Fitting an antibody Fv to a HicA family toxin

A surface that mixes aromatic rings with charged and polar groups poses a double problem: a partner has to cover the nonpolar parts without leaving the polar ones stripped of water and unpaired. The site on this type II toxin-antitoxin system HicA family toxin, from Nitrososphaerota, was such a surface, spread over helices, strands and loops.

The target sequence was: MSLRNHDWGDIVKVLTNHFGFRVDRQKGDHDMLIHDQSRRYTTVPRHNPVKERTLKTIHFQTALEPEEFLKFV

The starting Fv was: VH: EVQLLESGGGLVQPGGSLRLSCAASGFTISSSAMSWVRQAPGKGLEWVSAIFSYGDSTYYADSVKGRFTISRDNSKNTLYLQMNSLRAEDTAVYYCVKHLTRWRGGNLEESDSWGRGTTVTVSS VL: QSVLTQPPSVSEAPGQRVTIACSGSSSDIGRSSVSWYQQLPGKAPTLLIYYNNQRASGVSDRFSGSKSGTSASLAISGLQSEDEADYYCAAKDNSRMRWVFGGGTKVTVL

Co-folded model of the target and the binder:
């Protein structure tokens, strides 16, 4: 399973709509998202394509299983 | 039931190599983040390395970067840690750890499972 | 050397409450969740607390966690002899992309 075919808007939408993240602030061309319960942060760039390195960072920061994420795309 | 069984520890001279294995049962190893955590005799826990489910991304503690390689073989449901250029400070019990984050009851939940560990002794 | 700072030991009489502090930085505790682990003598660690204050399945409500800024705390109320163990805090360091532990705290029941 892989997240690499998703644009930045889909990533933010799934995280905010289904996994309890909210946009804490925008900084330049990216969103900083926070998971309120855990106070975990992740950063999503507001441009496509989202690079593989960035997807790896997001997955590390959120620790969400790809199969859980893919249920909502 | 999740079970993790480490093996491959032993006595090795400085500069030598070992490969640790962690045989997993009760889940598919490729679907979870996995890590190695070590504990030197009489000391605290130290995270060593992790491999994540997304793209098999790997991460290492600075103390082992360039010397250790984490990997997994999905056909054998087994996690590995290849340890090269071993030093005395690598002497420890090495634990295999499964990490899981999931929805449960409308919340995100974490659980993890730890193996019993395998002992590595680096001594001349 | 641990990245997160914990007192090396705490002790208290049975039935009392102990707290264990865990200090980190803005890149770990400040931007990530804190987990707590219990390690009974001779055993592998087990997860007690995740997401700062959520008890793992089967963990007594005598254990509670909290986080404020770059610090976290584990509390054990109604202290019992079976609580004698080493306790470790852990967090991810988002800037260095690694998992970090505290040095551990030995709890002794007097």

All structures and binding outcomes described here were computed from models of the complex, not measured. Each variant was made from the reference, the best design up to that point, and compared with it. The prefixes H: and L: mark the antibody's heavy and light chains, each numbered sequentially, and residues without a prefix belong to the target.

The first variant had glycine in place of both H:Ser53 in CDR-H2 and L:Asn94 in CDR-L3, and it underperformed in silico. Neither it nor the starting Fv could be placed reliably on the target, so no contact accounted for the difference.

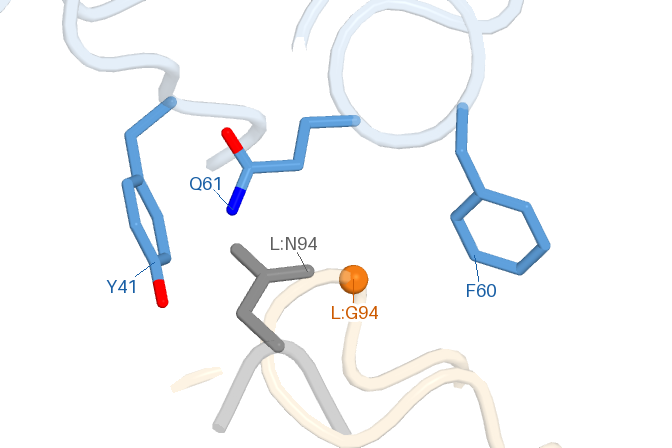
Glycine in place of L:Asn94 near Tyr41, Phe60 and Gln61, with the old side chain gray, the new residue orange and the target's residues blue. Each close-up shows one of several predicted models, with close polar atoms joined by dashes; a bond that most other predictions lack is treated as absent in the text.

Leucine in place of L:Met97, in CDR-L3, brought a predicted gain. The Fv now took up a well-defined position, with the leucine resting against Thr57 and Phe60 on a target helix. A branched side chain, less flexible than methionine, may have suited this nonpolar patch, although the uncertain starting pose prevented a direct comparison. This variant became the reference.

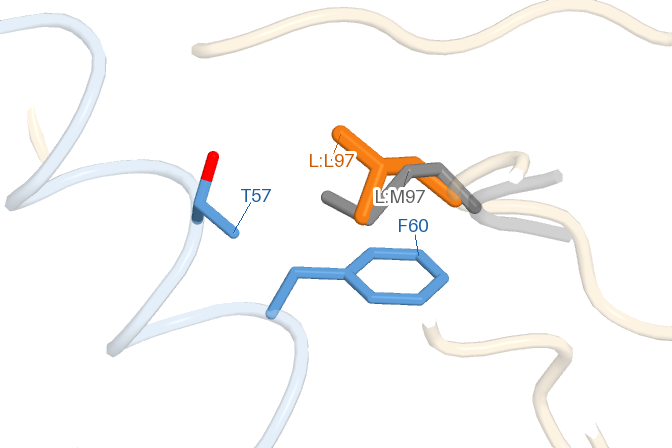
Leucine in place of L:Met97, beside Thr57 and Phe60.

Phenylalanine in place of H:His99, in CDR-H3, left the modelled interaction about as strong as before. Neither ring touched the target consistently. Elsewhere H:Phe52 parted from His59, and H:Tyr59 from Lys56 and Phe60, at no evident net cost. The histidine was retained.

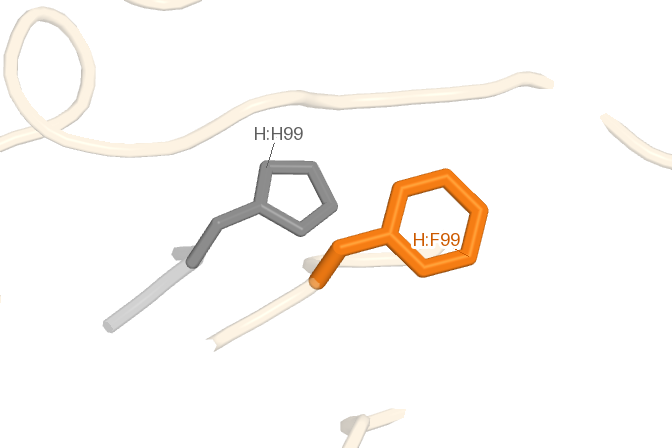
Phenylalanine in place of H:His99, with no target residue near enough to draw.

With tyrosine in place of L:Lys92, in CDR-L3, the modelled interaction got weaker. The lysine had lain against Phe60 and hydrogen-bonded to its backbone, despite the nearby positive charge of Arg40. Tyrosine removed that potential repulsion, yet the complex lost its defined arrangement. The slender lysine's fit apparently outweighed its awkward charge, and it stayed.

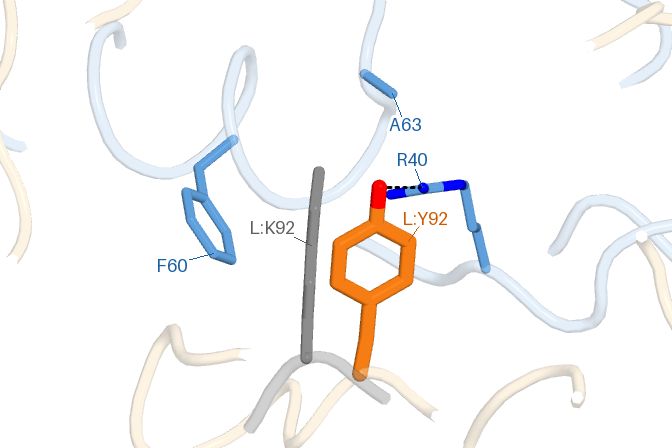
Tyrosine in place of L:Lys92, with Arg40, Phe60 and Ala63.

Phenylalanine in place of L:Asn94 was neutral in the calculation. Asparagine had hydrogen-bonded to the Tyr41 backbone and engaged Gln61 through packing and its own backbone, whereas the ring leaned on Arg40 in a shifted pose. H:Trp103 gained a bond to the Ala63 backbone and H:Leu108 met Ser38, while H:Tyr59 lost its bond to Lys56. These exchanges seemed to cancel, and the swap was not kept.

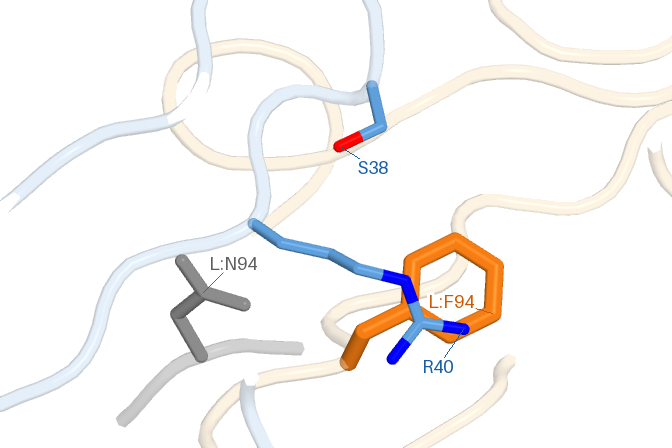
Phenylalanine in place of L:Asn94 near Ser38 and Arg40, with the old binder laid onto the new pose.

Arginine in place of H:Gly106, in CDR-H3, produced a large predicted gain. Glycine had only grazed His35. Arginine stretched along Phe19 and Gly20 and hydrogen-bonded to the backbone of Thr16 and Asn17, while its own backbone bonded to His35. Among other rearrangements, H:Trp103 gained a bond to the Ala63 backbone and H:Tyr59 lost its bond to Lys56. The likely benefit was that a long side chain reached a target loop that glycine could not cover. This design became the reference.

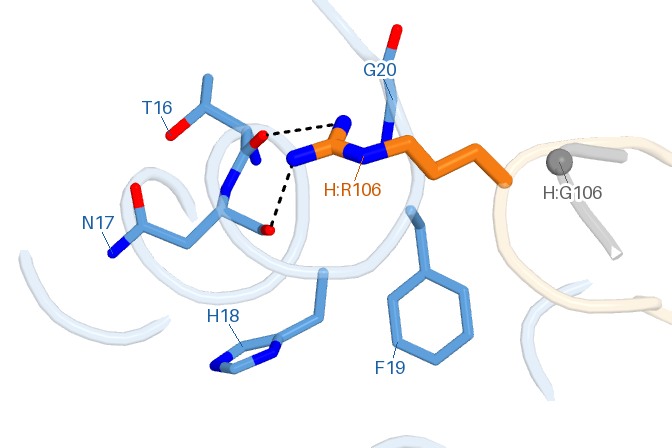
Arginine in place of H:Gly106, with the target stretch from Thr16 to Gly20.

Glycine in place of H:Leu108, in the same loop, was strongly disfavored by the calculation. The leucine's backbone had hydrogen-bonded to Gln37, but the variant had no dependable pose. Since glycine can form the same bond in principle, the cause may have been added freedom in the loop. The swap was discarded.

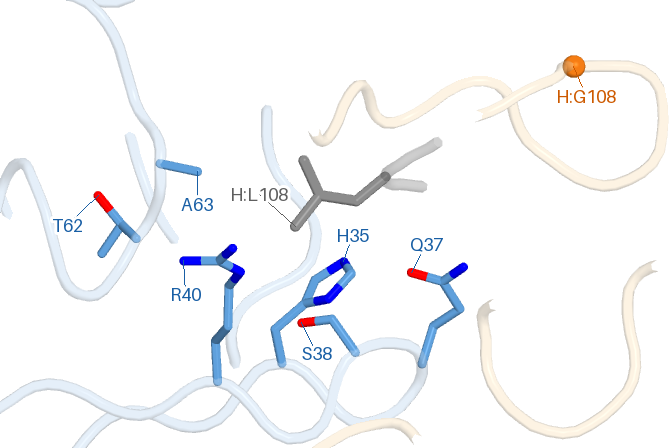
Glycine in place of H:Leu108 near Gln37, Ser38 and Arg40, with the variant laid onto the earlier design's pose.

Tyrosine in place of L:Arg31, in CDR-L1, performed on a par with the reference in silico. The arginine's hydrogen bond to Tyr41 gave way to ring packing against Ile34. A polar contact appeared to have been traded for a nonpolar one of similar worth, and arginine remained.

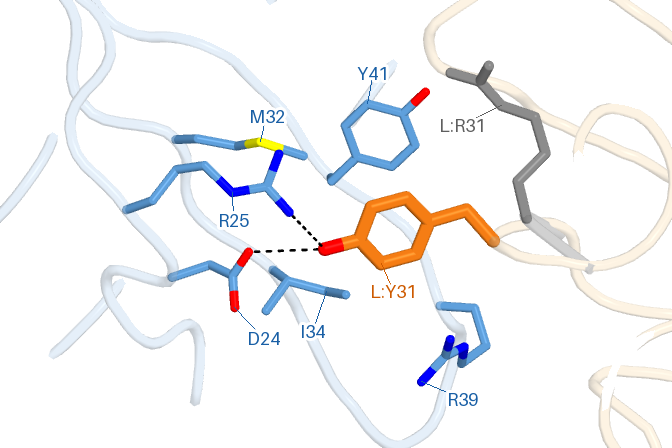
Tyrosine in place of L:Arg31, with Arg25, Ile34 and Tyr41 among the surrounding residues.

Leucine in place of H:Asp112, in CDR-H3, caused a large predicted loss. Neither residue made lasting contact with the target, so direct interactions did not explain it. Elsewhere H:Trp103 lost its bond to the Thr62 backbone and L:Arg31 its bond to Tyr41, although new packing appeared at Leu55, Lys56 and Arg40. The aspartate, which was retained, may have helped to shape the loop from within the antibody.

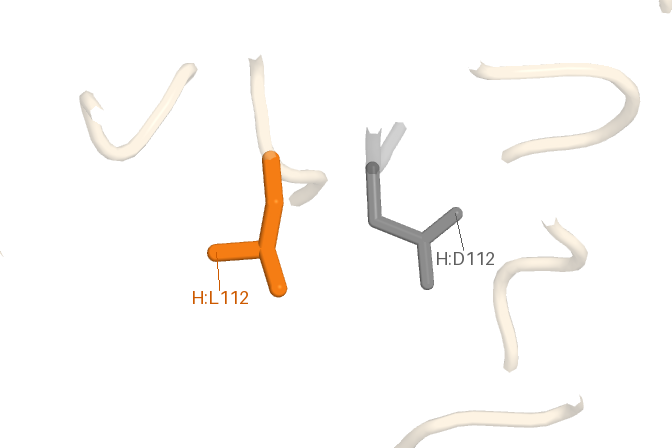
Leucine in place of H:Asp112, with no target residue within drawing range.

A variant combining leucine in place of H:Ser53 with arginine in place of L:Tyr51, in CDR-L2, was disfavored by the calculation. The serine's hydrogen bond to Glu65 became mere packing. Arginine preserved the tyrosine's contacts with Gln37 and Ser38 but lacked its bond to Arg40. A hydrocarbon beside a carboxylate and a cation near another cation were both plausible liabilities, but their effects could not be separated. Neither swap was kept.

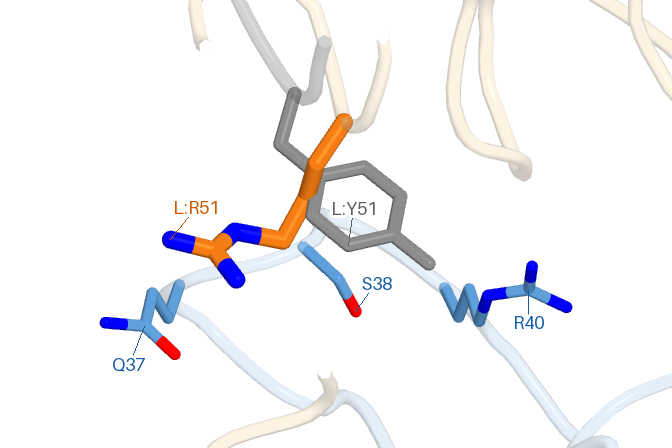
Arginine in place of L:Tyr51, with Gln37, Ser38 and Arg40.

Phenylalanine in place of L:Leu97 gave no appreciable predicted change. In this reference the leucine lay against Phe60, and the ring did likewise. The position seemed to accept either hydrophobic shape without rewarding aromaticity, and leucine stayed.

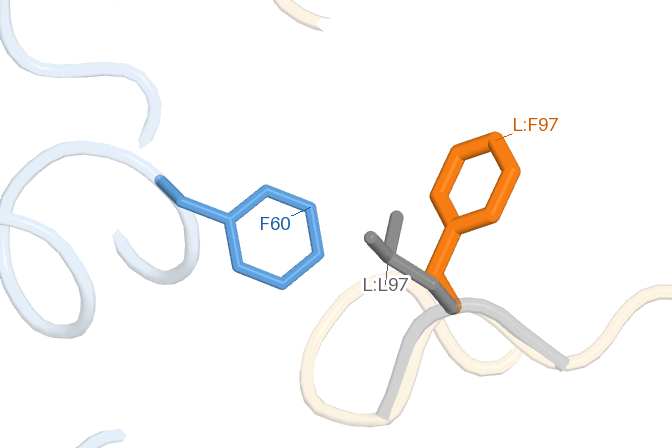
Phenylalanine in place of L:Leu97, beside Phe60.

Isoleucine in place of H:Tyr54, in CDR-H2, together with threonine in place of H:Asn107, in CDR-H3, roughly matched the reference in silico. Tyrosine had covered Met1, Lys56, His59 and Pro66, whereas isoleucine settled on His59 and Phe60. Asparagine had rested on Gln37, while threonine only skimmed it and His35. The new hydrophobic packing may have made up for the old, though paired swaps can mask each other. The reference stood.

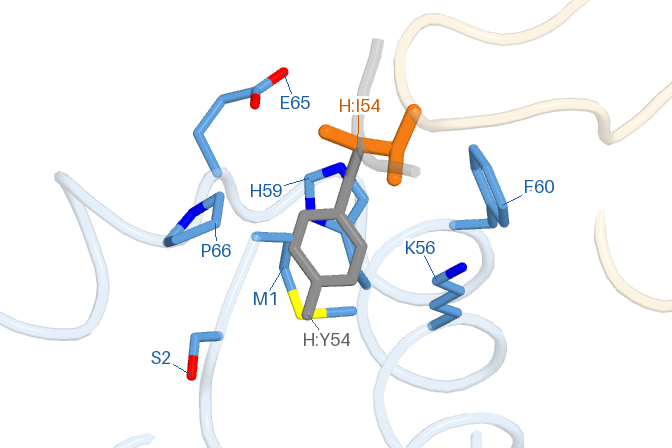
Isoleucine in place of H:Tyr54, with neighbors including Met1, Lys56, His59, Phe60 and Pro66.

Glycine in place of H:Asn107 weakened the modelled interaction. Packing on Gln37 dwindled to a marginal approach to it and His35. Threonine had made equally little contact without a net penalty in the paired variant, so glycine's flexibility was a likelier cause than the missing contact. Asparagine was retained.

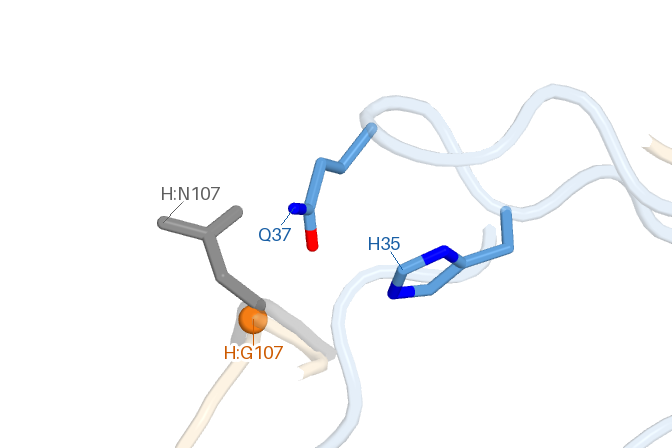
Glycine in place of H:Asn107, near His35 and Gln37.

With threonine in place of both H:Leu108 and L:Tyr51, the Fv outperformed the reference in silico. H:Thr108 kept the backbone bond to Gln37 and added side-chain hydrogen bonds to Gln37 and Arg40. L:Thr51 touched only Ser38, giving up the tyrosine's hold on those same residues. H:Phe52 regained His59 and H:Tyr54 spread onto Glu52 and Leu55, while H:Arg106 lost its bonds to Thr16 and Asn17, and L:Arg31 its side-chain bond to Tyr41. A small hydroxyl-bearing residue in CDR-H3 plausibly suited this polar patch, but neither swap was tested alone. Both entered the reference.

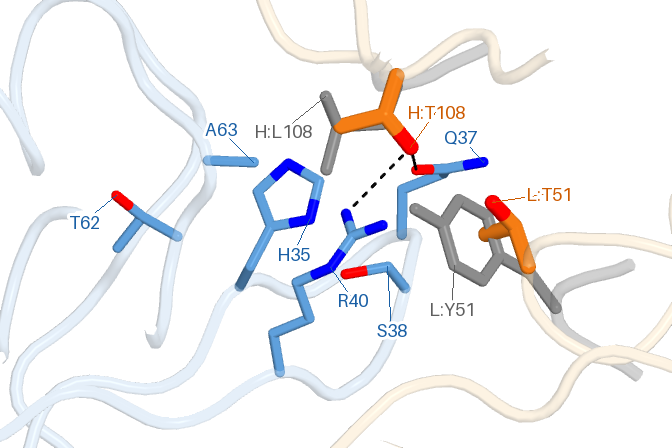
Threonine in place of H:Leu108 and L:Tyr51, with neighbors including Gln37, Ser38 and Arg40.

Glutamine in place of H:Tyr54 made the modelled interaction much weaker. The tyrosine had nestled among Leu3, Glu52, Leu55, Lys56, His59 and Pro66 and hydrogen-bonded to Glu52; with glutamine, the placement of the Fv became uncertain. Given the earlier tolerance of isoleucine, the missing property was probably nonpolar bulk more than the ring itself. Tyrosine stayed.

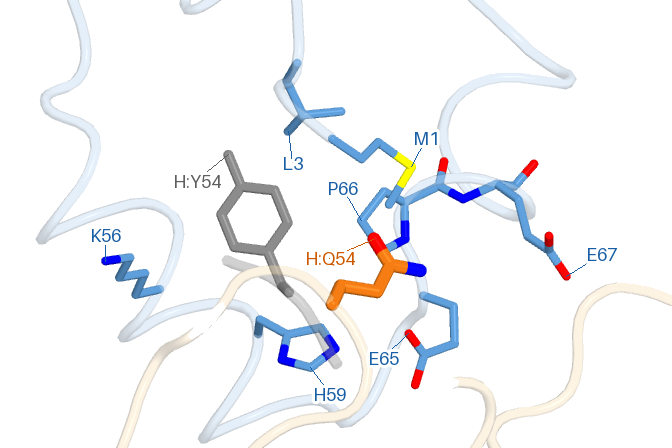
Glutamine in place of H:Tyr54 near Leu3, Lys56, His59 and Pro66, with the variant laid onto the earlier design's pose.

Arginine in place of H:Phe52, also in CDR-H2, underperformed by a wide margin in silico. The phenyl ring had pressed against His59 and Phe60, whereas arginine scarcely reached Phe60. Nearby H:Tyr54 also came away from Glu52, Leu55 and Lys56. A flexible cation seemed a poor substitute in this cluster of rings, and it was not adopted.

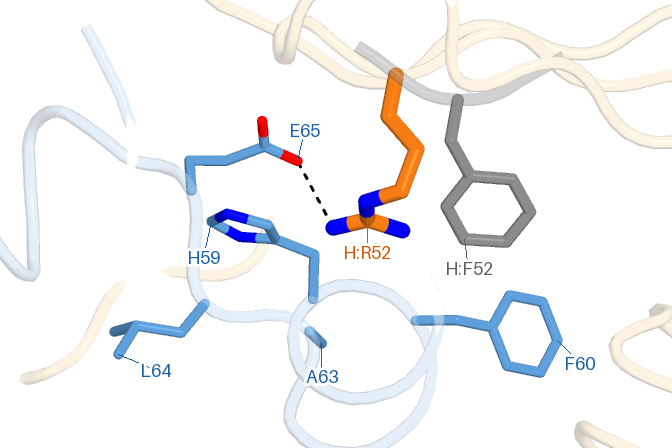
Arginine in place of H:Phe52, with His59, Phe60 and the stretch from Ala63 to Glu65.

Serine in place of H:Phe52 led to a large predicted loss. The ring that had met His59 and Phe60 was gone, and no trustworthy pose emerged. With both a long and a short polar side chain disfavored, the position appeared to need a broad hydrophobic face. Phenylalanine remained.

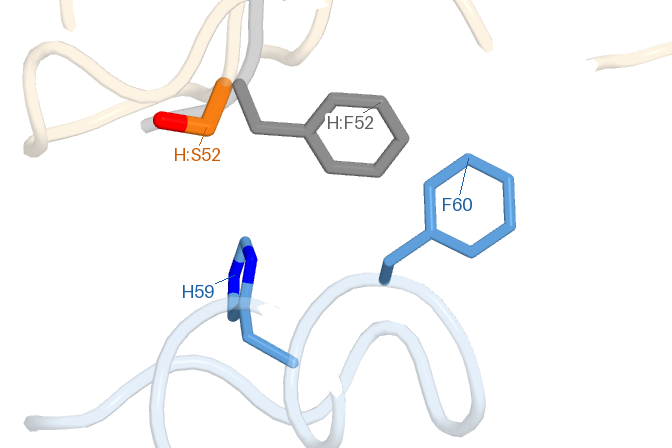
Serine in place of H:Phe52 near His59 and Phe60, with the variant laid onto the earlier design's pose.

Lysine in place of H:Arg106, combined with alanine in place of L:Ser33 in CDR-L1, left predicted binding essentially level. Lysine preserved the contact with Gly20 and the backbone bond to His35, and also lay against Phe19. Alanine packed against Arg40, where serine had only brushed it and Ser38. This suggested that a long basic side chain sufficed without the guanidinium group. Neither swap was carried forward.

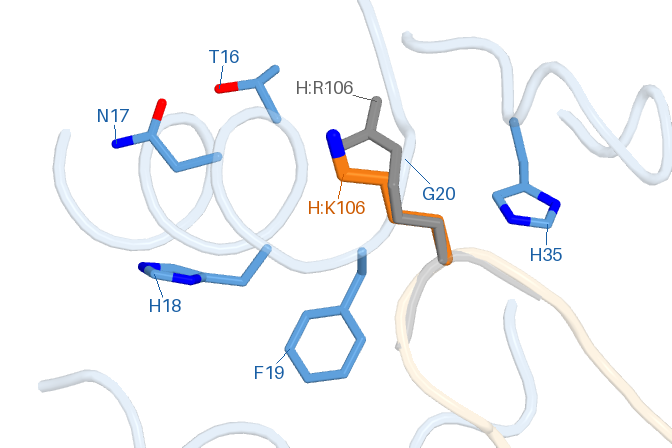
Lysine in place of H:Arg106, with His35 and the stretch from Thr16 to Gly20.

The best design overall therefore carried L:Leu97, H:Arg106, H:Thr108 and L:Thr51. The calculation favored it strongly over the starting Fv, and its interface was predicted with confidence.

Its sequence was: VH: EVQLLESGGGLVQPGGSLRLSCAASGFTISSSAMSWVRQAPGKGLEWVSAIFSYGDSTYYADSVKGRFTISRDNSKNTLYLQMNSLRAEDTAVYYCVKHLTRWRGRNTEESDSWGRGTTVTVSS VL: QSVLTQPPSVSEAPGQRVTIACSGSSSDIGRSSVSWYQQLPGKAPTLLIYTNNQRASGVSDRFSGSKSGTSASLAISGLQSEDEADYYCAAKDNSRLRWVFGGGTKVTVL

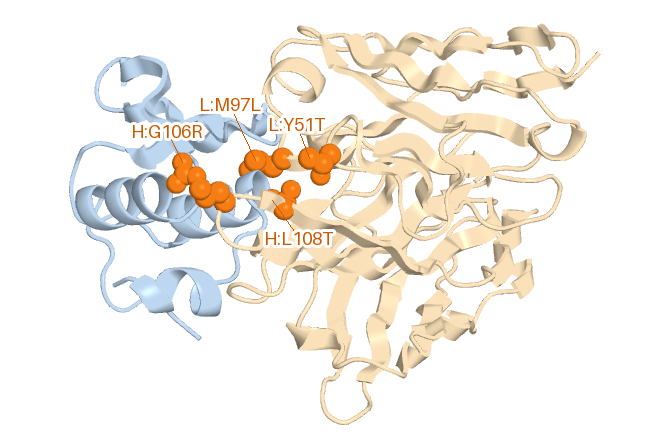
The whole final complex, with the target pale blue, the binder pale orange and the side chains that differ from the start as orange spheres.

For this target, the predictions favored hydrophobic cover over the helix bearing His59 and Phe60: an aromatic ring at H:Phe52, nonpolar bulk at H:Tyr54, and leucine or phenylalanine at L:Leu97, with L:Lys92 bonding to the helix backbone. In CDR-H3 they favored a long basic side chain at H:Arg106, reaching toward Gly20. H:Trp103 lay among Phe19, Phe21, His35, Thr62 and Leu64 and looked like an anchor, although it was never varied. Around Gln37, Ser38 and Arg40, the preference was for the small polar pair H:Thr108 and L:Thr51, alongside a salt bridge from H:Glu110 to Arg40.

The predictions argued against the polar replacements tried at H:Phe52 and H:Tyr54, glycine at H:Asn107 or H:Thr108, tyrosine at L:Lys92, and leucine at H:Asp112, even though that residue had no stable target contact. Extra aromatic surface at H:His99, L:Arg31 or L:Asn94 earned nothing. The favored binder set nonpolar side chains against the helix, offered hydrogen bonds to the polar patch, and kept the residues that appeared to hold CDR-H3 in shape.